# Mutating a minibinder against a YecA family protein

A tyrosine on one helix of the target, a YecA family protein, lay at the heart of the binding site, with a minibinder's first helix resting against it.

Target: MSQTGKAFSLLEVALEDVGAVCTPAELHGYLTAGLCVKTGGDTRRAVDALLDAYGVEANEGFITTLNALRELARKQLEDVNMSFMLMLPEETAGLAARAQALAHWTEAFLAGFGMQGGAINDEGFFEDLSQIAQLDTSTEFSEEDEQELIEISEYVRLGIISLYIDARPQKVQ

Starting binder: SSRFGPIPGEGGNMEEEMEEQKQKIMEHFGLTEEEFEEKQEINLEAEKSGEPSKNDKNESVPDVLKDMANQ

All structures and binding outcomes here were computed, and none has been measured.

That tyrosine was target Y155. The binder's N-terminal loop reached toward target L135 and D145, its second helix lay by target N81 and M82, and its third met the target's N-terminal region. Each mutant was built on and compared with the template, the best design so far.

1. With F4M+M18R, predicted binding stayed put. In the binder's loop, F4 had rested against target L135, D145, E148, L149 and I152, whereas methionine reached only L135. On the first helix, R18 kept the contact with target Y155 and added a hydrogen bond to the backbone of target E151. That gain may have offset the loss of the ring, or methionine may have been hydrophobic enough to substitute. Neither mutation was kept.

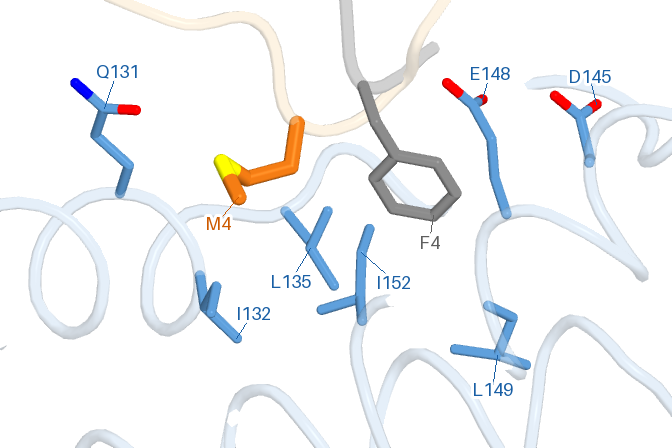
F4M near target L135, E148, L149 and I152, with the old side chain gray, the new one orange and target residues blue. Dashes in these pictures mark polar contacts in a single prediction; the text follows the consensus of the predictions, so the two can differ.

2. I7Y+E47Y was annotated as affinity-neutral in the prediction. Binder loop position 7 traded target Q131 for E148 and I152. On the second helix, Y47 gave up a salt bridge to target R98 but lay against R98, I150 and S153, hydrogen-bonding to R98 and S153. These contacts plausibly made up for the lost charge pair. The template was unchanged.

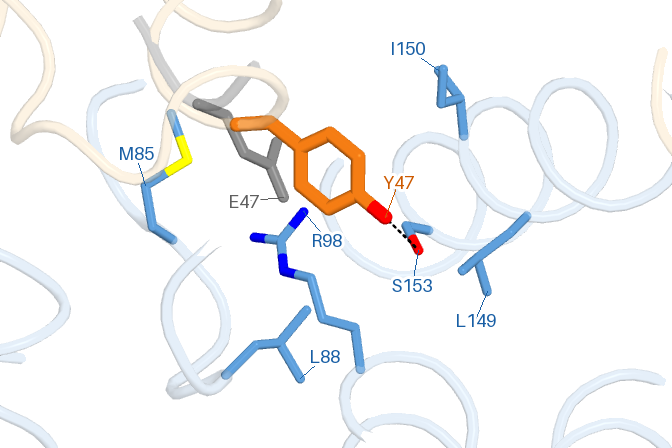
E47Y near target R98, I150 and S153.

3. When I7L+M14W was introduced, the modelled complex was about as tight as before. Loop residue L7 touched target Q131 just as isoleucine had. On the first helix, W14 spread beyond target Y155 to E151 and I152, but the broader contact brought no evident benefit, and the pair was dropped.

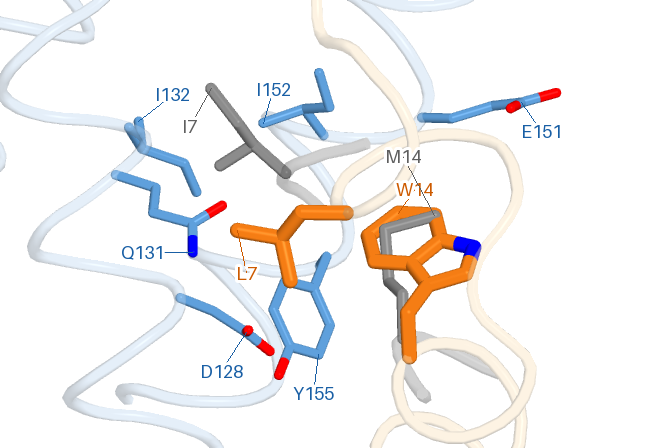
I7L and M14W near target Q131, E151, I152 and Y155.

4. The computed verdict on S1Q+E59L was improved binding. Binder loop residues S1 and E59 had only grazed target E144 and L72, respectively, and neither replacement held a lasting contact. Elsewhere, binder R3 gained target L135 and binder I7 gained target D128 and I132, while the third helix lost some packing. The mutated residues' own contacts did not explain the gain. This mutant became the template.

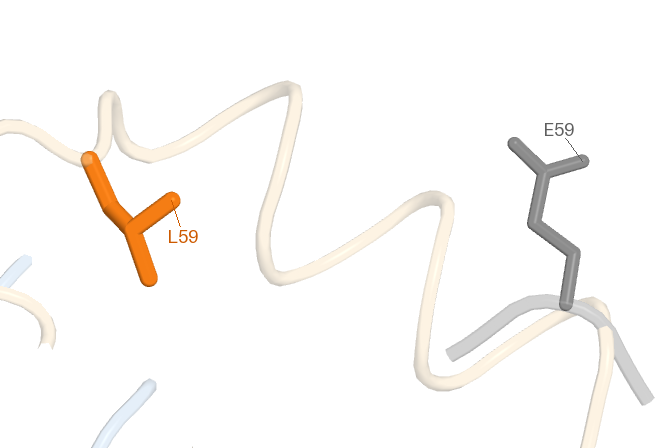
E59L, with the old binder laid onto the new pose and no target residue close enough to draw.

5. With N13A+E47R, predicted binding went down. On the first helix, alanine erased the hydrogen bonds from N13 to target D128 and the G124 backbone. Arginine at binder position 47 replaced the salt bridge with a positive charge close to target R98 and R157. Repulsion, lost hydrogen bonds or both could have been responsible. The template stayed.

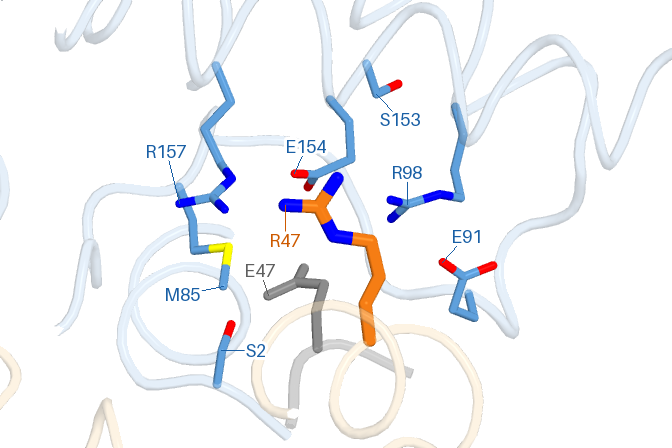
E47R near target R98, E154 and R157.

6. The computed annotation for G50D+Q71Y was affinity-neutral. Binder loop residue G50 had brushed target M1 and S2, and aspartate brushed only M1. At the binder's C-terminus, neither glutamine nor tyrosine engaged the target consistently. Both positions seemed peripheral, and neither change was carried forward.

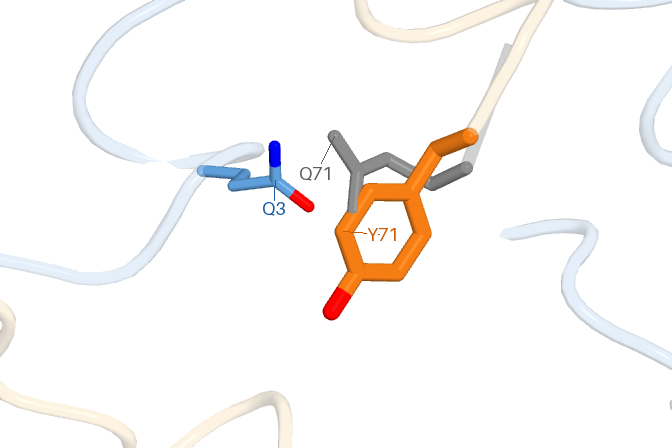
Q71Y near target Q3.

7. When S2M+P8A was introduced, the complex was predicted to be essentially no different in strength. In the binder's N-terminal loop, position 2 lost its hydrogen bond to target E148. P8 had sat against target E148 and I152, while alanine scarcely reached I152. These contacts appeared dispensable, or were balanced by new ones such as binder P6 against target Q131. The template was retained.

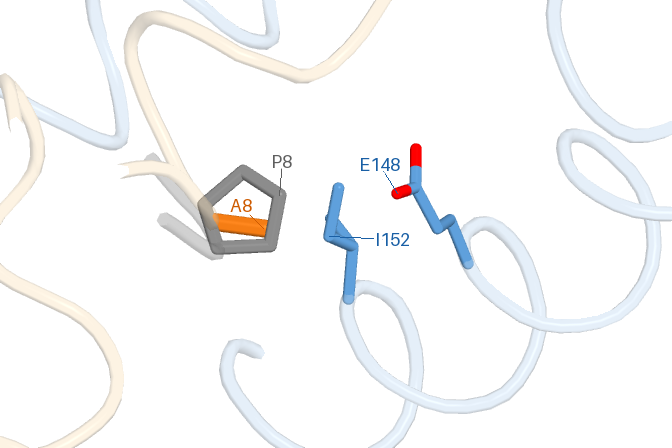
P8A near target E148 and I152.

8. The predicted verdict on R3K+M14H was reduced binding. Binder loop residue R3 had hydrogen-bonded to the backbones of target D136, T139 and E140 and formed a salt bridge with D145. Of those polar links, lysine kept only the bonding to T139, probably because a single amine cannot span as many acceptors as arginine's guanidinium group. Binder H14 also lost methionine's packing against target E151, I152 and Y155, so either mutation could have contributed. Both were discarded.

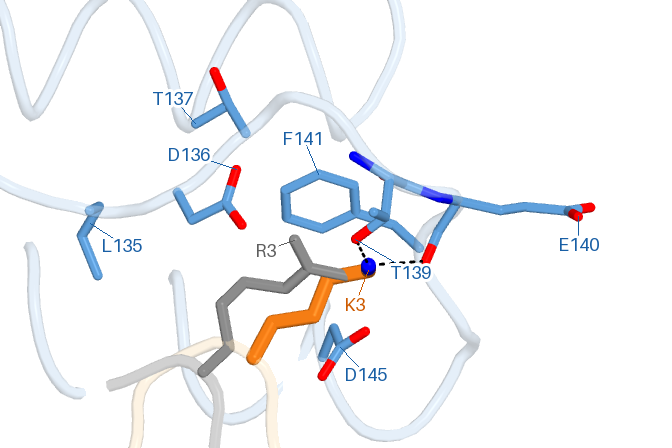
R3K near target D136, T139, E140 and D145.

9. With F4N+K39Y, modelled binding went down. The small, polar N4 let go of target L135, E148, L149 and I152. On the second helix, Y39 lay against target V80, N81 and M82 but lacked lysine's hydrogen bond to N81. The binder shifted on the target, and its S2 and R3 lost hydrogen bonds, suggesting that F4 had helped seat the whole loop. The template stood.

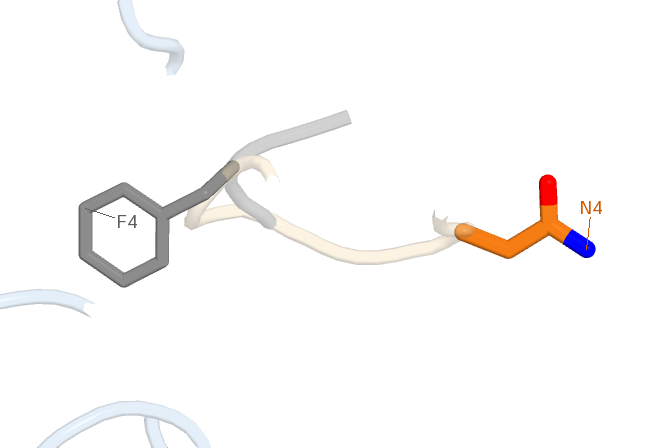
F4N, with the old binder superimposed on the new pose and no target residue near enough to show.

10. F36V+E51N was annotated as strongly affinity-reducing in the prediction. On the second helix, F36 had nestled against target M82 and L158, whereas loop residue E51 had only skimmed target M1 and S2. The mutant could not be placed reliably on the target, so its contacts were unknown. Shrinking a large ring at a hydrophobic patch was the likelier cause, although it was not tested alone. Neither mutation was kept.

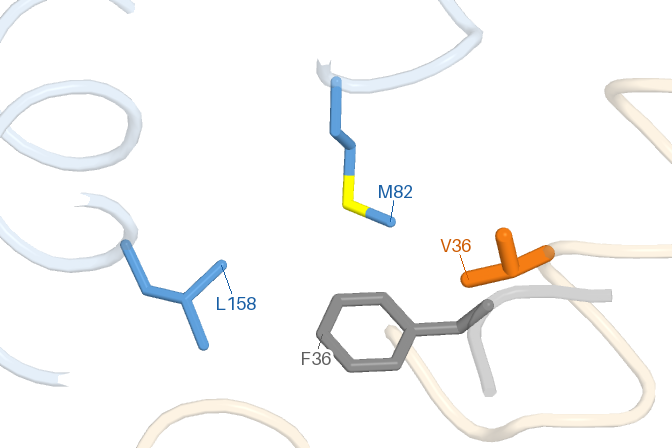
F36V near target M82 and L158, with the mutant laid onto the template's pose.

11. When M14F+N43D was introduced, the predicted complex was weaker. Binder F14 preserved the packing against target E151, I152 and Y155. On the second helix, D43 gained a salt bridge to target R157 but lost asparagine's hydrogen bonds to the backbones of target N81 and M82. Aspartate lacks the amide's hydrogen-bond donor, which may explain the decline, though binder N13 also lost hold of target G124. The pair was set aside.

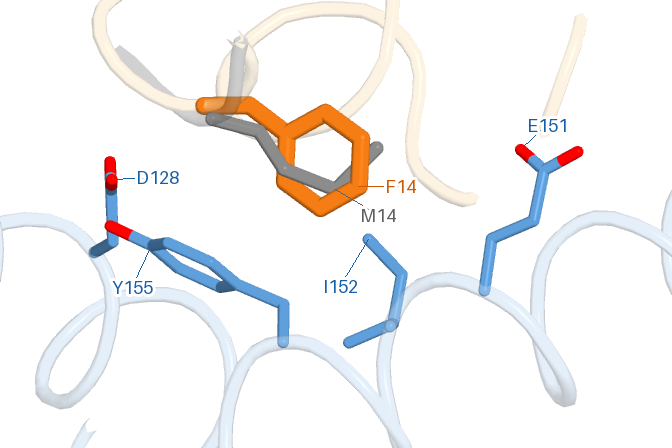
M14F near target E151, I152 and Y155.

12. The modelled verdict on F4N+P62E was reduced binding. Binder N4 again found no stable partner, and the pose again moved. On the third helix, position 62 left target T64 and T65 for a salt bridge with K6 and contact with L10. A similar decline with a different companion mutation pointed toward F4N. The template did not change.

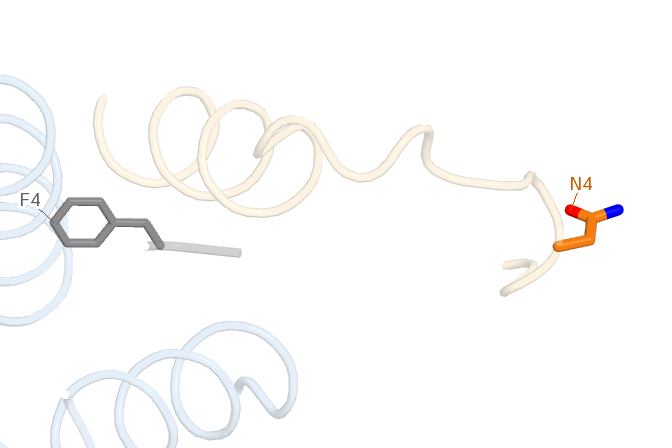
F4N, with the old binder overlaid on this mutant's pose and no target residue within drawing range.

13. With M14L+D56S, expected binding fell. Binder L14 kept target Y155 but lost E151 and I152, perhaps because branched leucine has less reach than methionine. In the loop before the third helix, S56 lost the contact that aspartate had made with target K6. Either loss could have mattered, and both mutations were dropped.

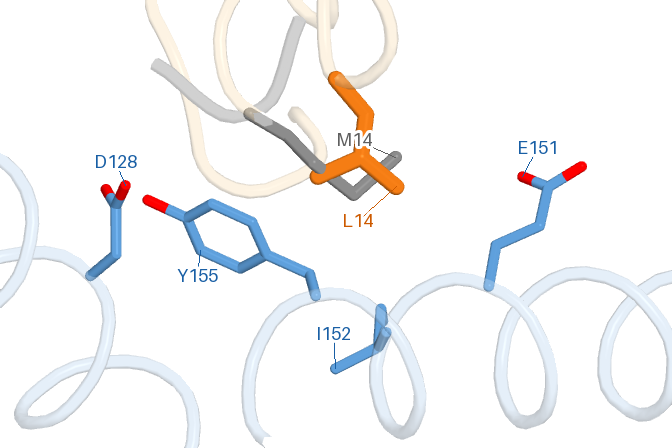
M14L near target E151, I152 and Y155.

14. The predicted annotation for R3P+Q21A was affinity-reducing. Proline, which cannot donate hydrogen bonds, lost the polar network of binder R3 and merely touched target D145. On the first helix, Q21 had stretched across target Y155, L158, G159 and S162, while alanine reached only L158. Both loop and helix had probably lost grip, and the template was kept.

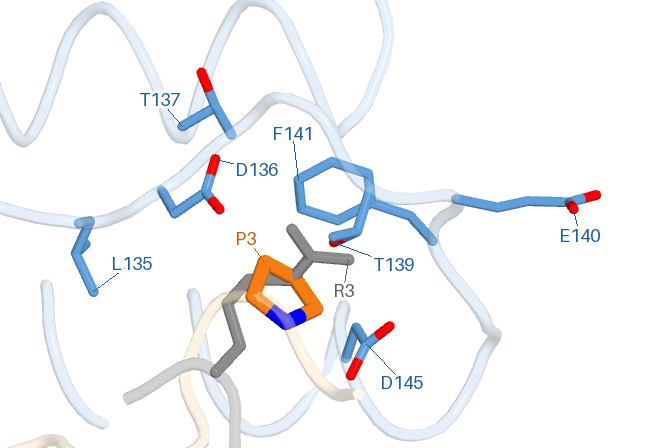
R3P near target D136, T139, E140 and D145.

15. When E47D+P62V was introduced, the modelled complex was tighter. Binder D47 kept the salt bridge to target R98 with a shorter side chain, and V62 lay against target T64 and T65 as proline had. Binder Q71 gained a hydrogen bond to target Q3, while some packing was lost elsewhere. Such similar contacts did not reveal which mutation helped or why. This mutant became the template.

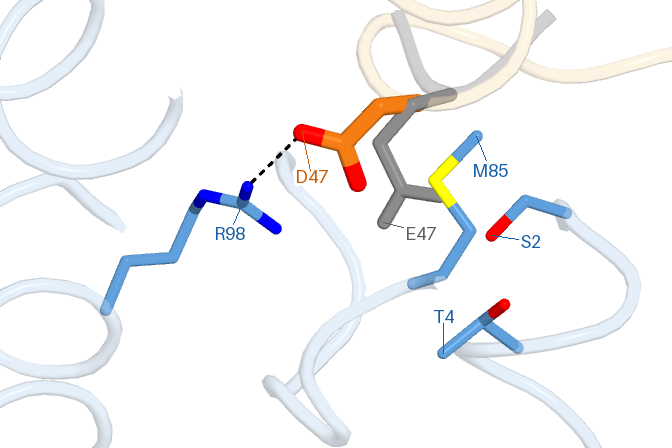
E47D near target M85 and R98.

The best design overall carried S1Q+E47D+E59L+P62V. It was predicted to bind better than the starting binder, and its interface was modelled with confidence.

Final binder: QSRFGPIPGEGGNMEEEMEEQKQKIMEHFGLTEEEFEEKQEINLEADKSGEPSKNDKNLSVVDVLKDMANQ

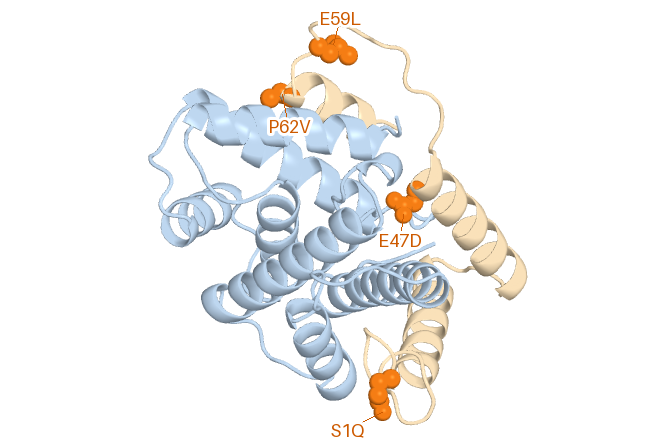
The final complex, with the target pale blue, the binder pale orange and side chains that differ from the start as orange spheres.

Because mutations came in pairs, the preferences of single positions remained inferences. In the binder's N-terminal loop, the predictions favored arginine at 3, for target D145 and the backbone around T139, and a hydrophobic residue at 4, for the patch around target L135. On the first helix they favored keeping N13 for its hydrogen bonds, along with long side chains at 14 and 21 beside target Y155. On the second they favored a large hydrophobic ring at 36 against target M82 and L158, an amide at 43 for the target backbone, and an acid at 47 facing target R98, although tyrosine was tolerated there. Valine or proline suited binder position 62, beside target T64 and T65.

The predictions argued against replacing binder R3, even with lysine, and against a small polar residue at 4, an acid at 43 or a positive charge at 47. Their strongest warning came from the mutant that shrank binder F36.